The starting design was a 115-residue nanobody set against a largely helical patch of bacterial uracil-DNA glycosylase.

Target sequence: MQSIDASWQTIIQQALSTVEPHYMEQLHKNPNWLPGQDKIFNAFSLPLAQTEYILFGESPYPRAESANGYAFWDANVGDIWTETGLSKPVNRATSLRNILKMLLVADNQLMPSDTSQAAIAKTDKSNYIHSLAELFENMQRHGILLLNASLVLSQNKVQYDAKHWRPFMAELLQQIALTKPDIKLILLGNIAKEINKFTATKQFDCFYSEHPYNVSFINNPQVLEFFGPFHLLEKS

Starting nanobody: QVQLVESGGGLVQAGGSLRLSCAASGFTVSINVMYWYRQAPGKEREWVAAIKPLGDKTEYADSVKGRFTISRDNAKNTVYLQMNSLKPEDTAVYYCYVILSGFYWGQGTQVTVSA

The two are predicted to dock like this:
Amino acid sequence: MQSIDASWQTIIQQALSTVEPHYMEQLHKNPNWLPGQDKIFNAFSLPLAQTEYILFGESPYPRAESANGYAFWDANVGDIWTETGLSKPVNRATSLRNILKMLLVADNQLMPSDTSQAAIAKTDKSNYIHSLAELFENMQRHGILLLNASLVLSQNKVQYDAKHWRPFMAELLQQIALTKPDIKLILLGNIAKEINKFTATKQFDCFYSEHPYNVSFINNPQVLEFFGPFHLLEKS
Amino acid sequence: QVQLVESGGGLVQAGGSLRLSCAASGFTVSINVMYWYRQAPGKEREWVAAIKPLGDKTEYADSVKGRFTISRDNAKNTVYLQMNSLKPEDTAVYYCYVILSGFYWGQGTQVTVSA
């Protein structure tokens, strides 16, 4: 029924208290913002005690069928695989494509020099998940909370929404640092610059890399070493 | 079940005062940001006041600052809006509001300020 786990309620209310009331008024007046009021806090369905990492995204996907309240998770993408390799929806999504290629390299299913569709088609998927939803569910099972730095995307207002959510993120991170400081932040690409502006960020251990939009992500040794041990493609 | 029930509205002369109450159930007022909004006839709902958790810090719309005071009684799980120096422009339905897993509104209470 509720998207927020009870363990987050006090922290979320303290962070909400920093958001300008006039901004919230605009959200009520214009209901077409993404991901919508029933999904805005979905990332906090992972209980605080089970949260070991926060993977930051920037903002919701700009399409309603894709934006589900979780960073990186495109709700419009179903199957990961086809008989020819990655499915067309995954291949068209540069960041998702490169994440999946990285995970296959980390599992020793691909040579770093050959991440082609033909090579992917030949990999052994008998113990693998099949859907993108299962991938992000596996992330959550490993305690990875999937949080956008801006919880809202209004039509053509990405910078405006991001500005209004900065006080929320600053307070959120401060309250997390007081409550569960062993959480590690996963900061891929330019989002690290924004998150590092918050004083509270200095209290966390952080993992940094380039954004998965860059093909260099696929074979980055630090990325492979960090994500490989999760075995995110395996069933259960 | 989350429920917000406003009361205390009525008819008052300009310059007068009213105190609105919002009785909350299904959640704890003291740990949530609580809001008052209002909607004048033919106008959009607008923010009036907010009270923050744990420190009782308050914020007000410019149009009511200095005249309205938001407060709460945690033992009664109730939020108040003391409205002083009322003006005809304050005529509206006043709503209590909270953000939890969703957006929850009370049914509203009518305030009418006569010239």

All structures here were modeled, and the effects on binding are computed estimates that no experiment has tested. Residues are numbered sequentially along each chain, not by an antibody scheme.

The nanobody's CDR1 and CDR2 loops lay along target Gln13, Gln14 and Ser17. From CDR3, Ile99 rested against target Leu16 and Phe41, and Phe103 against target His28, Trp33 and Gln37. The framework extended the interface across target Pro21, Glu25, His28 and Lys29. Each round mutated the baseline, meaning the best nanobody so far.

## Round 1: I31E

Ile31 in CDR1 only grazed target Thr10 and Gln13. Replacing it with glutamate was predicted to weaken binding, and the baseline stood. No reliable pose emerged, though a charge at the interface rim may have been costly to shield from water.

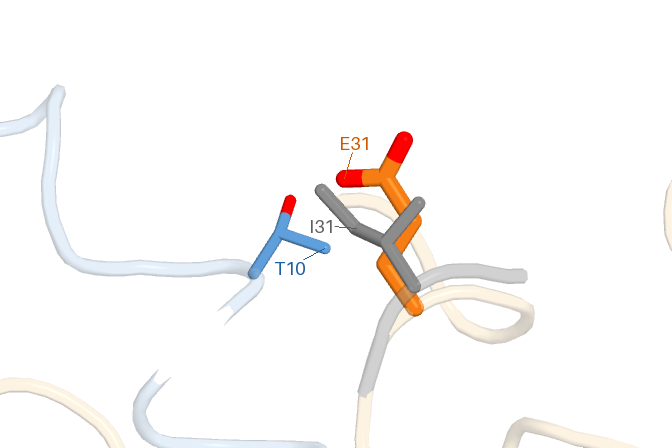
I31E beside target Thr10, with the old side chain gray, the new one orange and the target blue. In every panel, a dashed line is a polar contact in that particular model; the text goes by what most predictions agree on, which may be fewer bonds.

## Round 2: N32H

Asn32 in CDR1 hydrogen-bonded to target Gln9 and Gln13. The histidine variant underperformed in silico and was dropped. It could not be placed with confidence; perhaps the larger ring could not reproduce the amide's bonding geometry.

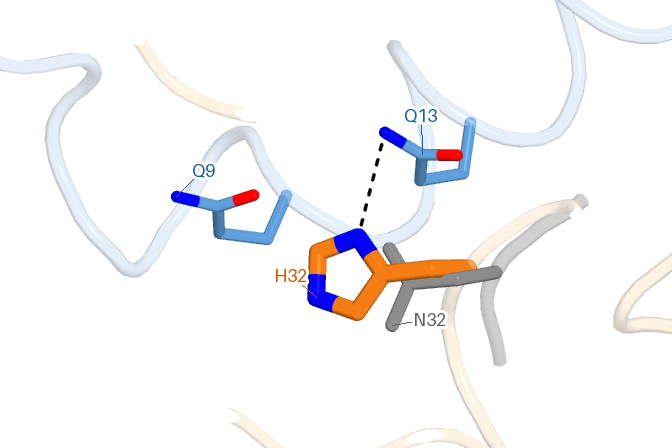
N32H with target Gln9 and Gln13.

## Round 3: I31K/N32V/V33K

Binder Ile31 and Asn32 changed along with Val33, which touched target Ser17 and bonded through its backbone to target Gln13. By the model, this variant was less likely to bind, and it was set aside. Its pose was uncertain. Valine cannot make asparagine's side-chain hydrogen bonds, but any of the three mutations could have been responsible.

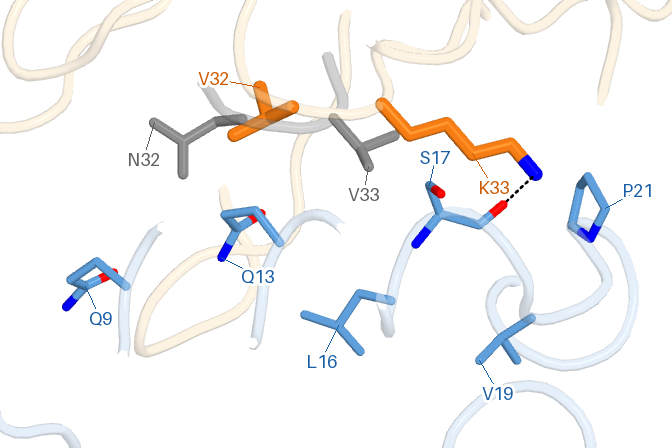
V33K and N32V near target Gln9, Gln13, Leu16 and Ser17.

## Round 4: V33N/G55N/G102R

Binder Val33 lay against target Ser17, whereas Gly55 in CDR2 and Gly102 in CDR3 had no consistent partners. The triple mutant far outperformed the starting design in silico and became the baseline.

Binder Asn33 kept the backbone bond to target Gln13 and added bonds to that residue's backbone and side chain. Arg102 reached target Met1 and Gln37 and formed a salt bridge with target Asp38, while Asn55 remained unengaged. Elsewhere in the binder, Ser101 bonded to the backbone of target Ile4, Phe103 gained contact with target Met24 and a backbone bond to Gln37, and Tyr37 left target Glu25. The new polar contacts plausibly anchored both CDR1 and CDR3, although this round alone could not apportion the credit.

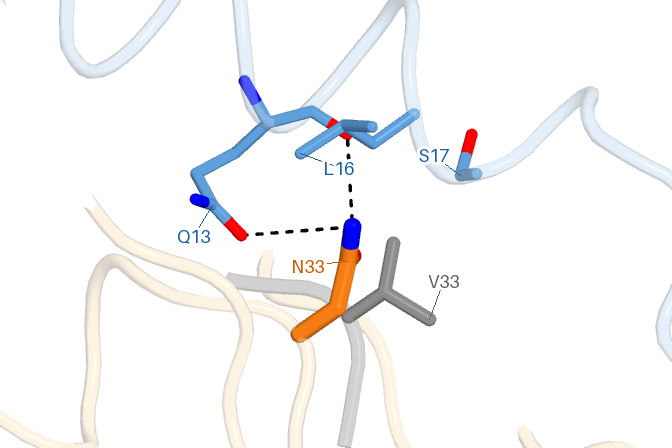
V33N among target Gln13, Leu16 and Ser17.

## Round 5: F103W

Binder Phe103 now nestled among target Met24, His28, Trp33 and Gln37. Enlarging it to tryptophan was predicted to weaken binding greatly, so phenylalanine stayed. The indole kept those neighbors and also reached target Leu27, but the backbone bond to target Gln37 disappeared. The extra bulk may have displaced the loop: more contact need not mean a better fit.

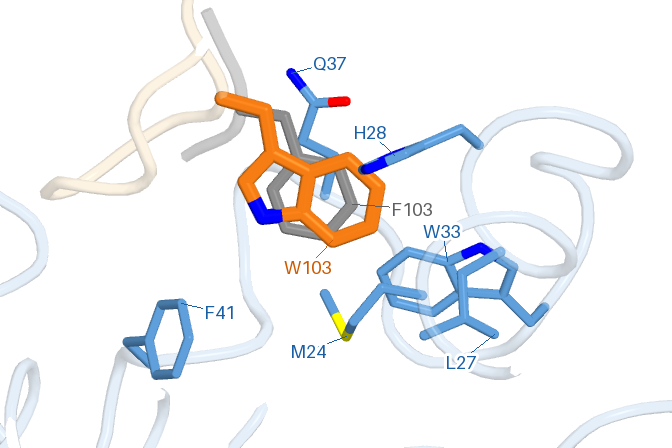
F103W with target Met24, Leu27, His28, Trp33, Gln37 and Phe41.

## Round 6: F103L

Leucine next replaced the same binder ring beside target His28 and Trp33. The variant was far less likely to bind, by the model, and was discarded. No dependable pose was found, but the result suggested that a smaller, nonaromatic hydrophobe could not fill this site.

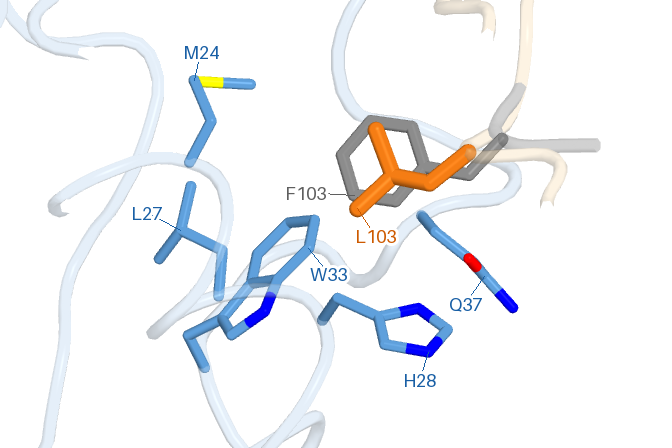
F103L amid target Met24, Leu27, His28, Trp33 and Gln37.

## Round 7: N33Y/Y97H/I99S

In the binder, Asn33 bonded to target Gln13, Tyr97 bonded to and leaned on target His28, and Ile99 covered target Leu16 and Phe41. The combined mutant underperformed severely in silico and was not kept. Its placement was unresolved. Lost hydrogen bonds and lost hydrophobic cover were both plausible causes, and they could not be separated.

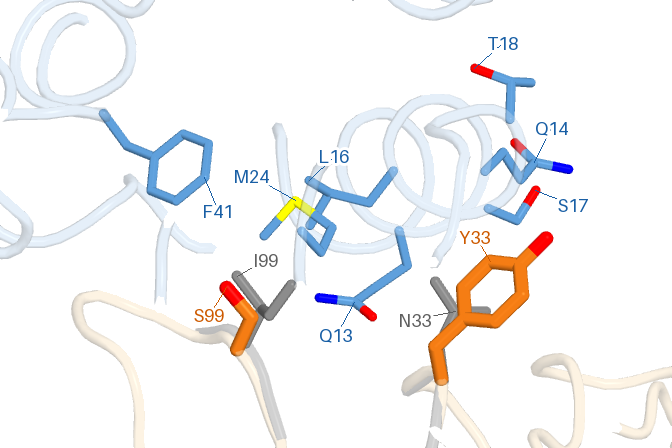
N33Y and I99S overlaid on the baseline pose, near target Gln13, Leu16, Ser17 and Phe41.

## Round 8: I99F

Binder Ile99, the partner of target Leu16 and Phe41, was changed alone to phenylalanine. This was predicted to weaken binding sharply, and isoleucine was retained. The model gave no trustworthy complex; the rigid ring was probably too large for a space that suited a branched aliphatic chain.

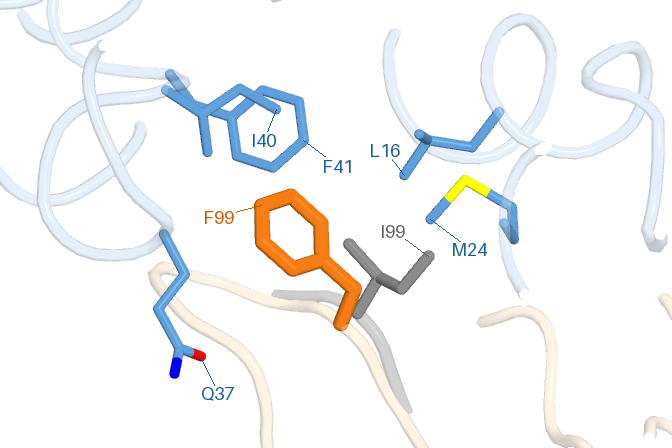
I99F overlaid on the baseline pose, with target Leu16, Met24, Gln37, Ile40 and Phe41.

## Round 9: I31V/I99F/R102S

Here I99F was joined by mutations at binder Ile31, which brushed target Gln9 and Gln13, and Arg102, which paired with target Asp38. By the model, binding became much less likely, leaving the baseline unchanged. There was no firm pose to inspect. Removing the salt bridge may have hurt, but I99F had already produced a large loss by itself.

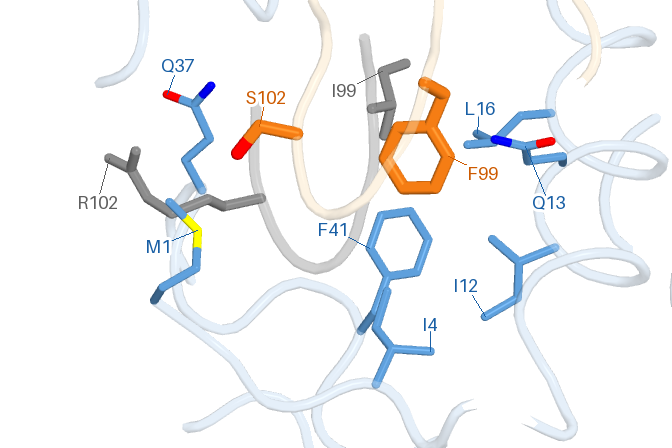
I99F and R102S near target Met1, Leu16, Gln37 and Phe41.

## Round 10: R102G

This reversion removed only the binder arginine that touched target Met1, Gln37 and Asp38. It underperformed by a wide margin in silico, so Arg102 stayed. Although the complex could not be modeled confidently, the single mutation showed that the baseline depended on this side chain. The salt bridge and packing were likely reasons, and glycine may also have loosened the loop.

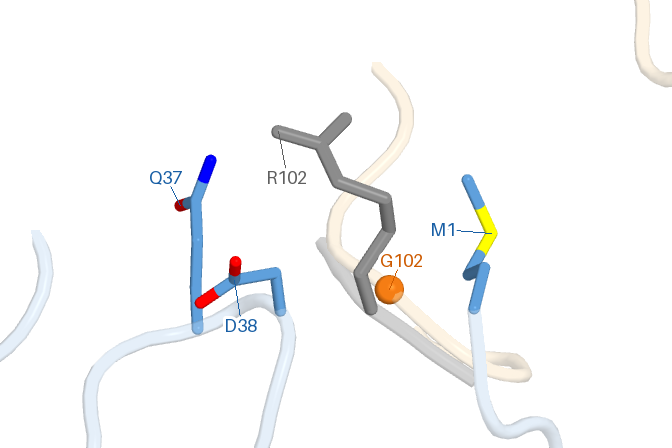
R102G with target Met1, Gln37 and Asp38.

## Round 11: K57R

Lys57 in CDR2 had no lasting contact with the target, and arginine preserved its charge. The mutation was predicted to strengthen binding and entered the baseline. Arg57 had no steady partner either, so the contacts did not explain the gain.

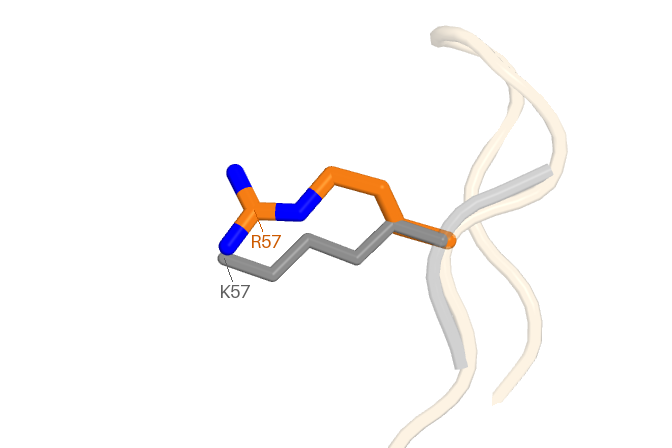
K57R, with no target residue near enough to be drawn.

## Round 12: P53V

Pro53 in CDR2 had initially touched target Gln13 and Gln14, but no longer did so consistently. With valine there, the nanobody was more likely to bind, by the model, and it became the new baseline.

Val53 settled against both target glutamines and made a backbone hydrogen bond to target Ser17. Binder Asn33 also bonded to that serine while losing its packing against target Gln13, and binder Asn32 lost its bond to target Gln9. Binder Tyr37 returned to target Glu25, although the like-charged binder Glu46 drew close to it too. Replacing proline frees a backbone NH and relaxes the chain, which may have let CDR2 fit the helix more closely.

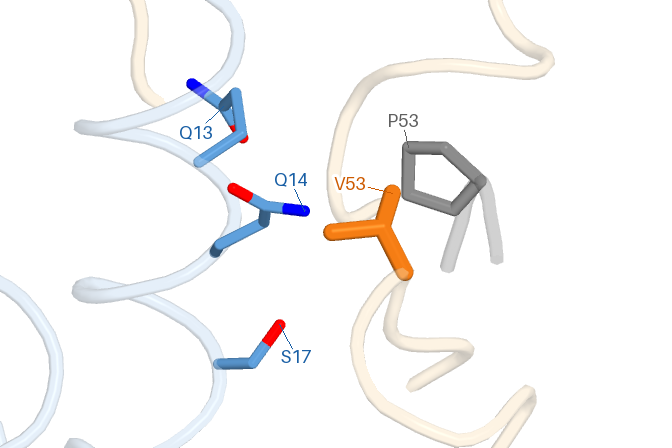
P53V beside target Gln13, Gln14 and Ser17.

## Round 13: L100I

Leu100 in CDR3 made only glancing contact with target Ile4, Gln13 and Phe41. Its isomer isoleucine underperformed in silico and was not adopted. The light contacts persisted, and binder Glu44 gained a salt bridge with target Lys29, but binder Ser101 lost its bond to the backbone of target Ile4. Branching nearer the main chain may have shifted this neighboring serine.

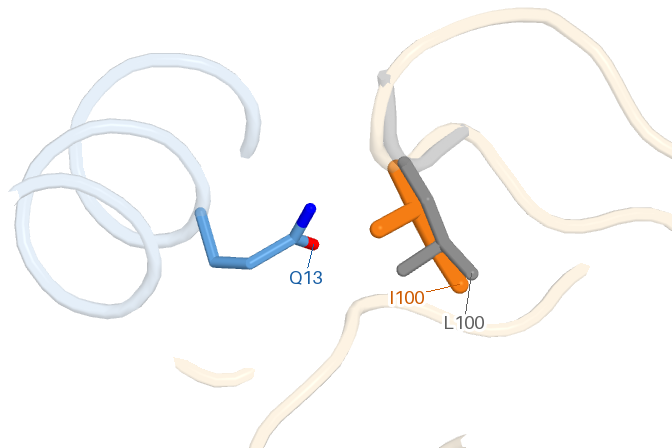
L100I next to target Gln13.

## Round 14: F103Y

Tyrosine added a hydroxyl to the binder ring lying among target Met24, His28, Trp33 and Gln37. Binding was predicted to weaken markedly, and the mutation was rejected. Tyr103 lost contact with target Met24 and Trp33, along with the backbone bond to Gln37. Binder Tyr37 and Trp47 also lost interactions, despite polar gains at binder Asn32 and Glu44. The site probably could not accommodate the hydroxyl without moving the ring.

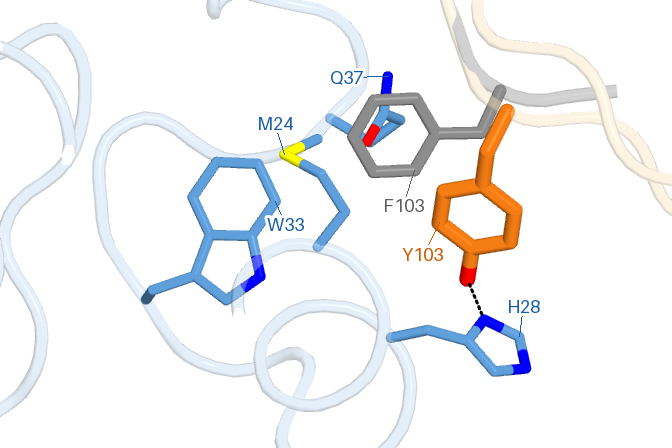
F103Y with target Met24, His28, Trp33 and Gln37.

## Round 15: F103I

Isoleucine replaced binder Phe103 among the same four target residues. This variant greatly underperformed in silico, and the baseline held. Ile103 preserved the backbone bond to target Gln37 but none of the ring's packing, and binder Trp47 lost packing against target His22 and Glu25. The shorter side chain apparently could not span the site.

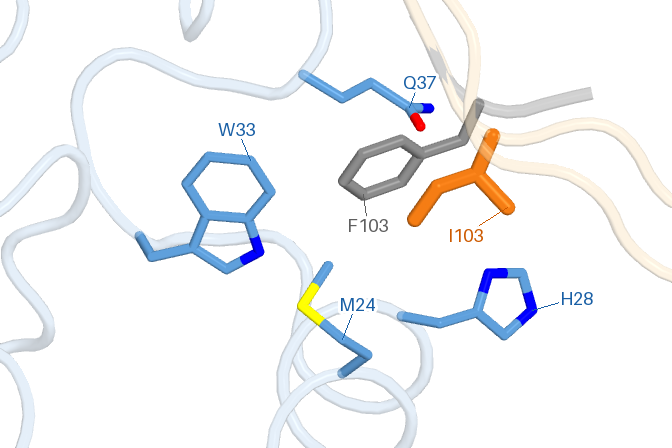
F103I near target Met24, His28, Trp33 and Gln37.

## The resulting design

The best design came from round 12 and carried V33N/P53V/G55N/K57R/G102R. Its interface was confidently predicted, and by the model it was far more likely to bind than the starting nanobody.

Final sequence: QVQLVESGGGLVQAGGSLRLSCAASGFTVSINNMYWYRQAPGKEREWVAAIKVLNDRTEYADSVKGRFTISRDNAKNTVYLQMNSLKPEDTAVYYCYVILSRFYWGQGTQVTVSA

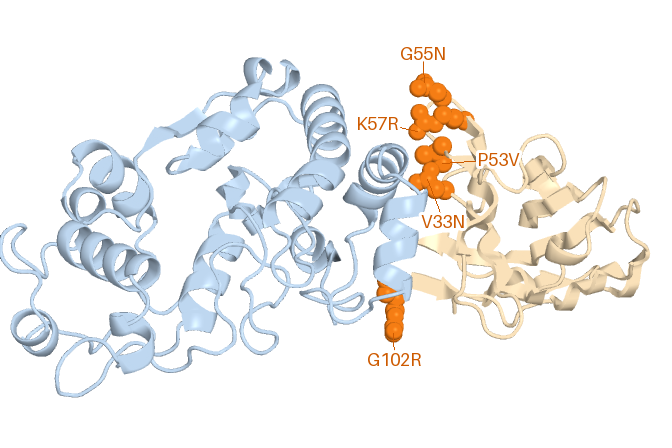
The final complex, with the target pale blue, the binder pale orange and side chains that differ from the start as orange spheres.

The predictions favored a closely fitted hydrophobic center in CDR3. Binder position 103 needed phenylalanine against target Met24, His28, Trp33 and Gln37; tryptophan, tyrosine, leucine and isoleucine all fared much worse. Position 99 preferred isoleucine to phenylalanine against target Leu16 and Phe41. Beside them, arginine at binder position 102 complemented target Asp38, and leucine at 100 preserved the bond from Ser101 to the target backbone.

Around target Gln13 and Ser17, the favored binder offered small amides at positions 32 and 33, although Asn33 was never tested alone, and valine rather than proline at 53. Binder Tyr37, Trp47, Tyr97 and Trp105 covered the target from Pro21 to His28, but their individual importance remained untested. Binder Arg57 helped for no visible reason, and Asn55 may simply have been a passenger. The predictions argued against glutamate at binder position 31, histidine at 32, removing the arginine at 102, and reshaping the hydrophobic side chains at 99, 100 and 103, even by mutations that looked conservative.